# Binding a proline-rich, arginine-lined surface on a methyltransferase

How can a small helical protein grip a surface that is both greasy and charged? The target is a class I SAM-dependent methyltransferase from Alphaproteobacteria, and this site mixes proline and aromatic rings, many of them in loops, with positively charged side chains. Covering the rings releases water, but any polar group buried along with them needs a new partner.

Target sequence: MADWQRQVWDDITALEGVLPPEGGSVLVIGGGLPAEFSDDVHVAWRAWGAPMGDEAGFDRIVVLAGGDAIVDFALMLTQMWRLLRPDGLLVVVAARPSPFGMRRSVWWRGWPLTAWKRWLRAANWLIADTYTVGFCARWARLVPWGGPVRVIVAQKRVGGTKVLAHQNGRVVAKPVGIPV

Starting minibinder: MDKEELRKLLKEAKEIAKKFKDEEVKKQLLEILEEYEKHVNEPEEREEAYDFVMEVVAYAKENA

Every structure and binding outcome here comes from computation, and none has been measured. The binder has 64 residues, so any residue numbered above 64 belongs to the target. Each trial is compared with the baseline, the best design so far, and its substitutions are carried forward only if it improves on that design.

## Helix 3 and the target's proline-bearing loops

Trial 1. The binder's Glu55, on helix 3, hydrogen-bonds to the target's Ser98 and rests against Pro99. What follows from changing glutamate 55 to phenylalanine?

Prediction: Binding is expected to be weaker. The variant cannot be placed reliably on the target. Phenylalanine is bulkier and more rigid than glutamate, and its ring may fit poorly against this loop.

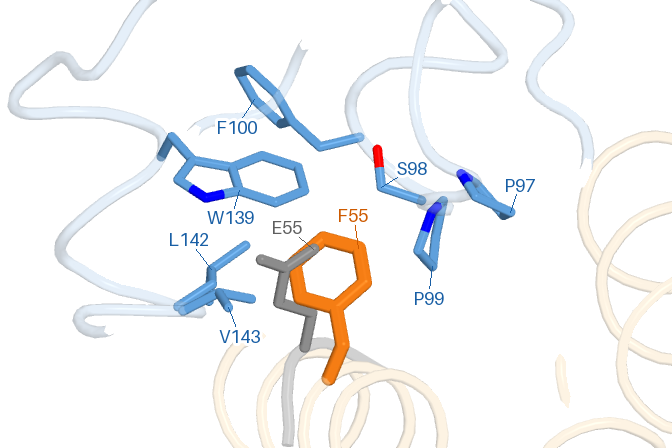
Glutamate 55 to phenylalanine, with the old side chain in gray, the new one in orange, and target residues including Ser98, Pro99 and Phe100 in blue. Here and below, any dashes link polar atoms that lie close in one sampled model; the text goes by what most predictions agree on, which may be fewer bonds.

Trial 2. Glu24 has no steady contact with the target, while Glu55 meets Ser98 and Pro99. What if both lose their charge, through glutamate 24 to glutamine and glutamate 55 to asparagine?

Prediction: The pair is about level with the baseline by the score. Gln24 finds no partner, and Asn55 loses the Ser98 hydrogen bond but lies against both Pro99 and Phe100. The added packing may offset that loss.

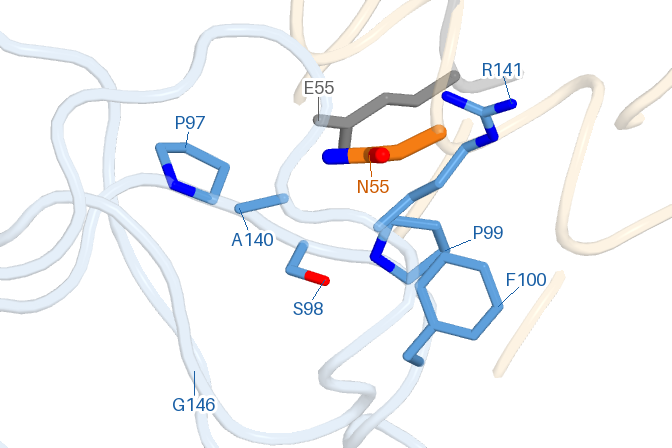
Glutamate 55 to asparagine, beside the target's Ser98, Pro99 and Phe100.

Trial 3. Glu48 touches Pro112 and forms a salt bridge with Arg150. How does a charge reversal, glutamate 48 to arginine, fare?

Prediction: It is computed to be unfavorable. No dependable bound arrangement emerges, plausibly because an attraction to the target's arginine has become a repulsion.

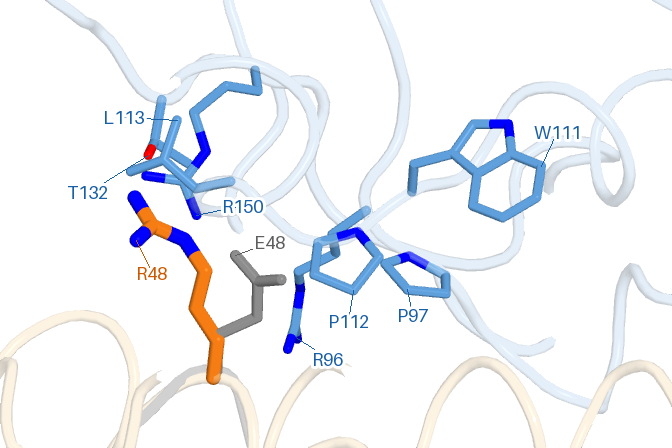
Glutamate 48 to arginine, overlaid on the baseline's pose near the target's Arg96, Pro112 and Arg150.

## Around the target's Pro112 and the adjoining helix

Trial 4. Ile32, on binder helix 2, sits against Pro97 and Pro112. Does changing isoleucine 32 to methionine matter?

Prediction: Modelled binding is about the same. Met32 touches both prolines too, suggesting that either a branched or a flexible nonpolar chain can cover them.

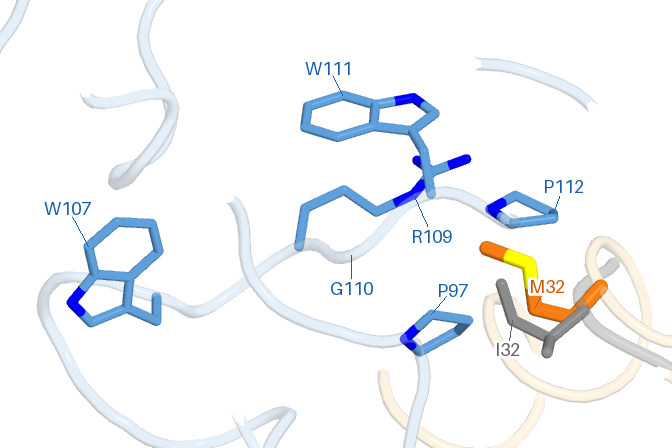
Isoleucine 32 to methionine, with the target's Pro97, Trp111 and Pro112.

Trial 5. Glu45 leans on Thr114, and Glu55 still meets Ser98 and Pro99. What comes of glutamate 45 to aspartate together with glutamate 55 to tyrosine?

Prediction: The combination is inferior by the score. Its placement on the target is uncertain, so no new contacts can be read. The resemblance to trial 1 casts suspicion on the ring at position 55, although this trial cannot separate the substitutions.

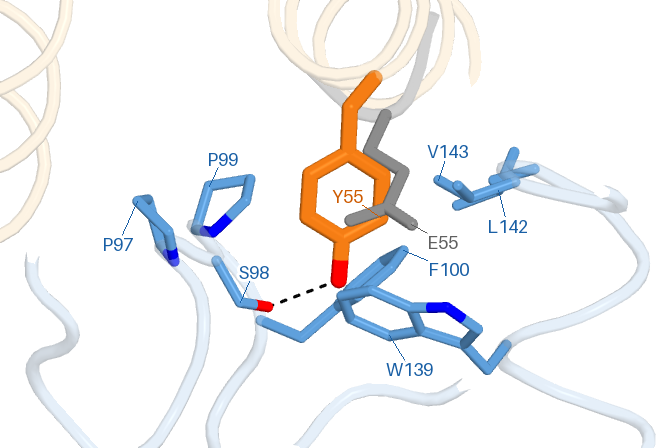
Glutamate 55 to tyrosine, near the target's Ser98, Pro99 and Phe100.

Trial 6. His39 also rests on Thr114. What is the effect of histidine 39 to phenylalanine?

Prediction: The substitution is computed to be roughly neutral, so the starting design remains the baseline. Phe39 lies against Arg118 instead, and the binder's Glu31 gains a salt bridge with Arg109. The two arrangements appear to be of similar value.

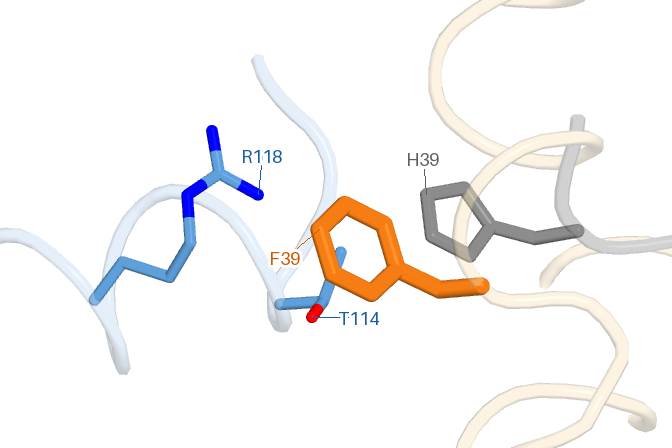
Histidine 39 to phenylalanine, with the target's Thr114 and Arg118.

Trial 7. Glu35 touches Pro112, hydrogen-bonds to Thr114 and forms a salt bridge with Arg118. What happens on changing glutamate 35 to tyrosine?

Prediction: Predicted binding is stronger, and Tyr35 enters the baseline. It covers Pro112 and Ala115 and hydrogen-bonds to Thr114, Arg118 and the backbone of Ala115. Tyrosine probably suits this spot because it offers a ring to the nonpolar residues and a hydroxyl to their polar neighbors. Elsewhere, Glu31 pairs with Arg109 and Glu45 gains a hydrogen bond to Thr114, while Phe52 loses touch with Pro99.

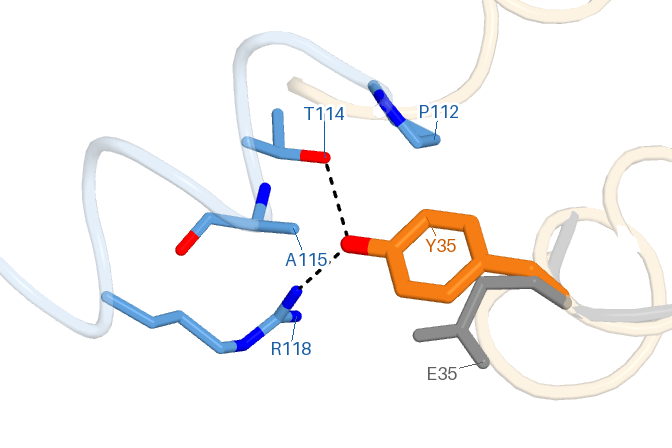
Glutamate 35 to tyrosine, with the earlier binder overlaid on the variant's pose beside the target's Pro112, Thr114, Ala115 and Arg118.

## Along the target's arginines

Trial 8. Glu31 now forms a salt bridge with Arg109. How does the design respond to glutamate 31 to tyrosine?

Prediction: By the score, little changes. Tyr31 settles against Trp111, Glu24 takes over the pairing with Arg109, and Gln28 hydrogen-bonds to the backbone of Gly110. These contacts may compensate for the original bridge.

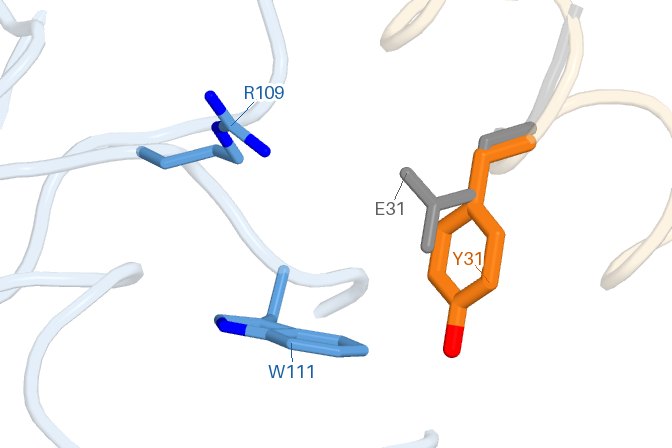
Glutamate 31 to tyrosine, near the target's Arg109 and Trp111.

Trial 9. In the current baseline, Asp51 only grazes Trp145. Glu55 forms a salt bridge with Arg96, hydrogen-bonds to Ser98 and Trp145, and lies against Pro99, Val143 and Trp145. What about aspartate 51 to phenylalanine with glutamate 55 to arginine?

Prediction: Together they are computed to be unfavorable. The binder has no well-defined position on the target. Removing two acids and placing a long, positive side chain near Arg96 could explain this, but neither substitution is tested alone.

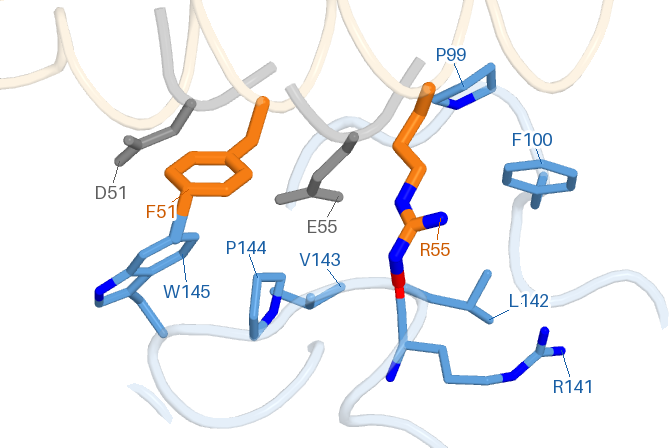
Aspartate 51 to phenylalanine and glutamate 55 to arginine, with the target's Pro99, Phe100, Val143 and Trp145.

Trial 10. Gln28 lies against Met102 and Arg109. Does glutamine 28 to isoleucine make a difference?

Prediction: Expected binding is essentially unchanged. Ile28 has the same two neighbors, so making this side chain nonpolar seems to add little in itself.

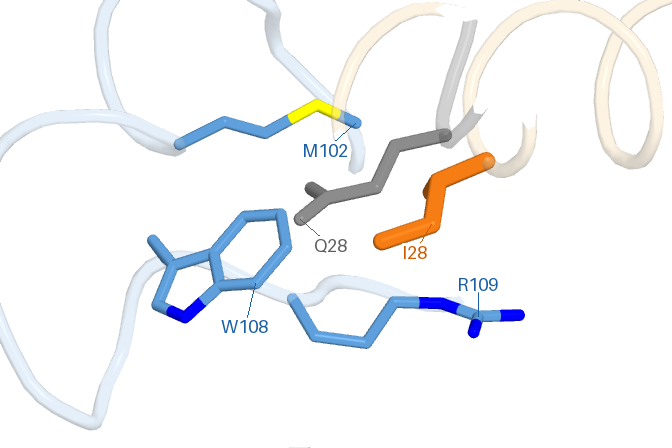
Glutamine 28 to isoleucine, beside the target's Met102, Trp108 and Arg109.

Trial 11. Glu45 touches and hydrogen-bonds to Thr114 and forms a salt bridge with Arg118. What does glutamate 45 to aspartate do on its own?

Prediction: Predicted binding is far stronger, and Asp45 joins Tyr35 in the baseline. It keeps the same contacts with a side chain one carbon shorter. Glu48 gains a hydrogen bond to the backbone of Thr114, while the salt bridges from Asp22 to Arg103 and from Glu42 to Arg118 disappear, as does the contact between Glu55 and Val143.

The shorter acid may seat helix 3 better or give up less freedom on binding, though the contacts alone do not explain so large a gain. The same substitution appears in the unfavorable pair of trial 5, on a different baseline, which shows the risk of judging a substitution by its company.

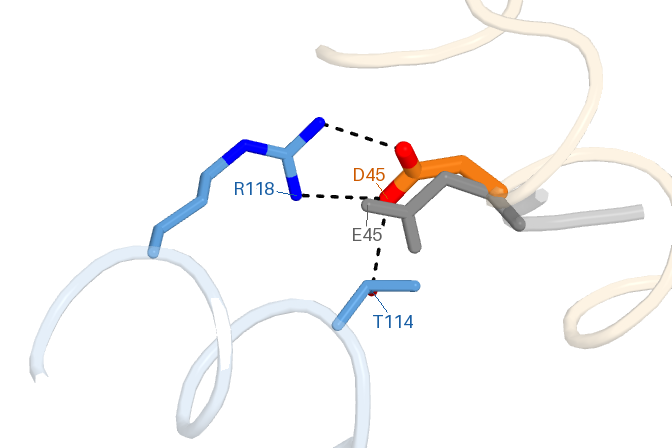
Glutamate 45 to aspartate, with the target's Thr114 and Arg118.

Trial 12. Tyr35 engages Pro112, Thr114, Ala115 and Arg118, while Glu62 rests on Phe100. What results from tyrosine 35 to methionine plus glutamate 62 to methionine?

Prediction: This variant is far inferior by the score. Met35 retains only the Pro112 contact, Met62 touches Phe100 and Leu142, and Glu44 comes away from Thr114. Loss of the tyrosine's hydrogen bonds is a likely cause, in keeping with trial 7, but position 62 may contribute.

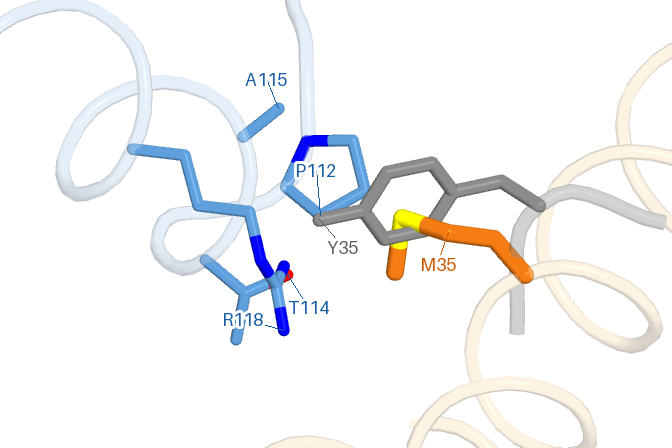
Tyrosine 35 to methionine, among the target's Pro112, Thr114, Ala115 and Arg118.

Trial 13. Glu55 pairs with Arg96, hydrogen-bonds to Ser98 and Trp145, and presses against Pro99 and Trp145. What is the result of shortening glutamate 55 to aspartate?

Prediction: Modelled binding is weaker. Asp55 keeps the salt bridge and the packing but loses both hydrogen bonds, and Glu48 leaves Pro112. The shorter chain may hold its charge against the loop without reaching the groups that would satisfy it.

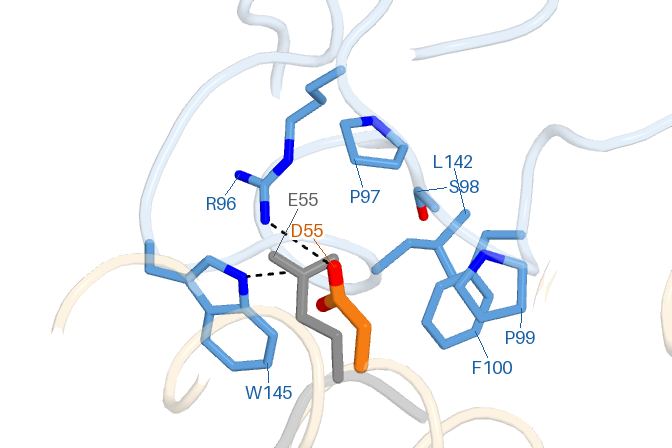
Glutamate 55 to aspartate, near the target's Arg96, Ser98, Pro99 and Trp145.

Trial 14. The baseline still has the salt bridge between Glu31 and Arg109. What if the side chain is trimmed, from glutamate 31 to alanine?

Prediction: The computed effect is about neutral. Ala31 just brushes Trp111, and as in trial 8, Glu24 pairs with Arg109 while Gln28 bonds to the backbone of Gly110. Glu31 appears dispensable when a nearby acid can stand in.

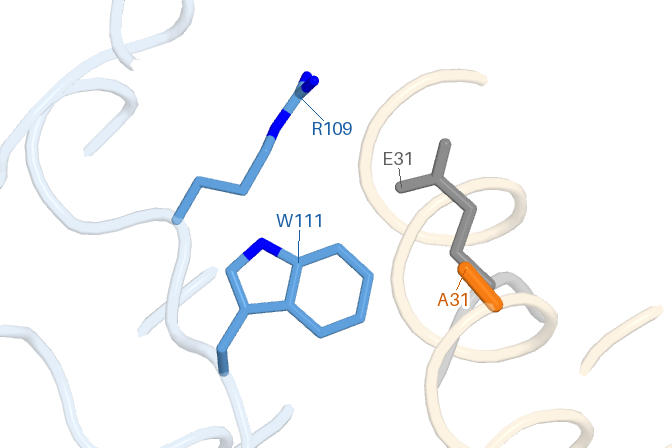
Glutamate 31 to alanine, with the target's Arg109 and Trp111.

Trial 15. Glu55 remains in contact with Arg96, Ser98, Pro99 and Trp145. How does glutamate 55 to threonine compare?

Prediction: It roughly ties with the baseline by the score, so Glu55 stays. Thr55 gives up the polar contacts and lies against Pro99 and Phe100, as Asn55 does in trial 2. Asp22 regains Arg103, Asp51 meets Trp145, and Glu48 shifts from Pro112 to Thr114. Unlike aspartate, a compact neutral residue has no charge to satisfy, which may be why it is tolerated.

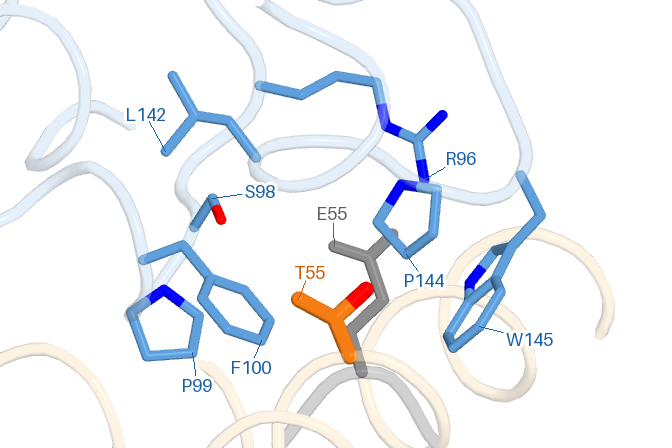
Glutamate 55 to threonine, beside the target's Arg96, Pro99, Phe100 and Trp145.

## Binder helices 1 and 2 and a neighboring loop

Trial 16. Leu6, on helix 1, makes no lasting contact with the target, while Gln28 touches Met102 and Arg109. What follows from leucine 6 to valine with glutamine 28 to phenylalanine?

Prediction: The pair is computed to be favorable, and both substitutions pass into the baseline. Val6 has no steady target partner either, but Phe28 spreads across Pro97, Ser98, Trp108 and Arg109. Glu48 moves from Pro112 to Thr114, Glu55 regains Val143, and Leu29 loses Met102. A broad ring may fill space that isoleucine does not reach in trial 10, although an indirect effect of Val6 cannot be excluded.

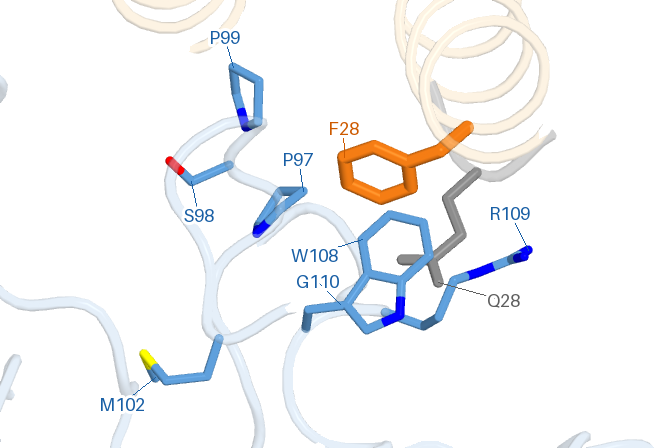
Glutamine 28 to phenylalanine, among the target's Pro97, Ser98, Trp108 and Arg109.

Trial 17. Asn41 sits in the loop between binder helices 2 and 3, without a consistent target contact. What does asparagine 41 to aspartate do?

Prediction: Predicted binding stays about where it is. Asp41 also lacks a partner, suggesting that extra negative charge alone offers little here.

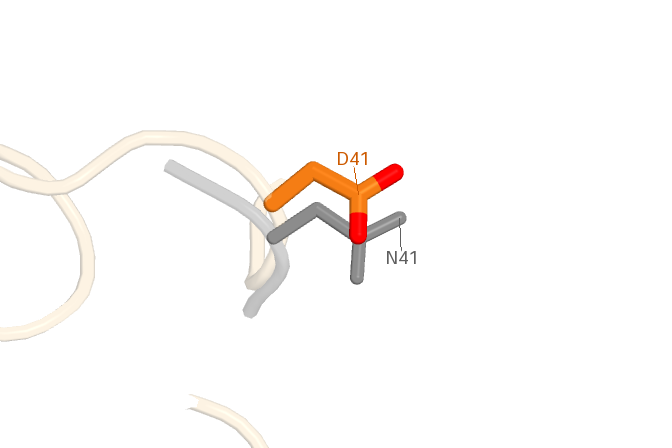
Asparagine 41 to aspartate, with no target residue near enough to be drawn.

Trial 18. Lys18, on helix 1, has no stable contact with the target. What is the effect of lysine 18 to arginine?

Prediction: The two designs are comparable by the score. Arg18 preserves the charge and picks up no steady contact, so the interface is probably little affected.

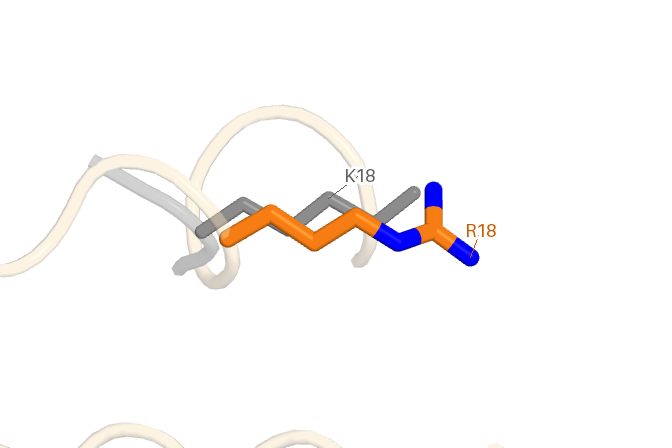
Lysine 18 to arginine, with no target residue close enough to show.

## The whole interface

The best design is the one from trial 16, and its predicted binding is far stronger than that of the start, with a confidently modelled interface. It carries leucine 6 to valine, glutamine 28 to phenylalanine, glutamate 35 to tyrosine and glutamate 45 to aspartate.

Final sequence: MDKEEVRKLLKEAKEIAKKFKDEEVKKFLLEILEYYEKHVNEPEDREEAYDFVMEVVAYAKENA

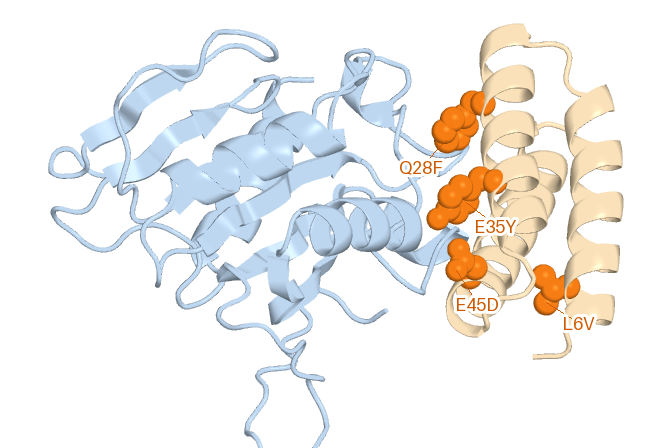
The final complex, with the target in pale blue, the binder in pale orange, and the side chains that differ from the start as orange spheres.

The predictions most clearly favor a close chemical match around the target's Thr114 and Arg118. That means tyrosine at binder position 35, for both packing and hydrogen bonds, and the short acid aspartate at 45. Nearby, Glu48 bonds to the backbone of Leu113 and Thr114.

Over the target's loops, the favored design supplies nonpolar cover. Ile32 spans Pro97 and Pro112, where methionine does about as well, and Phe28 reaches Pro97 and Trp108, though its benefit is seen only together with Val6. Position 55 suits either glutamate, which reaches several polar partners, or a compact neutral residue. Positions 31 and 39 tolerate the substitutions tried, as do 18 and 41 outside the interface.

The predictions argue against arginine at 48 and against phenylalanine or aspartate at 55. With less certainty, because the evidence comes from paired substitutions, they also disfavor tyrosine or arginine at 55 and giving up the hydrogen bonds of Tyr35.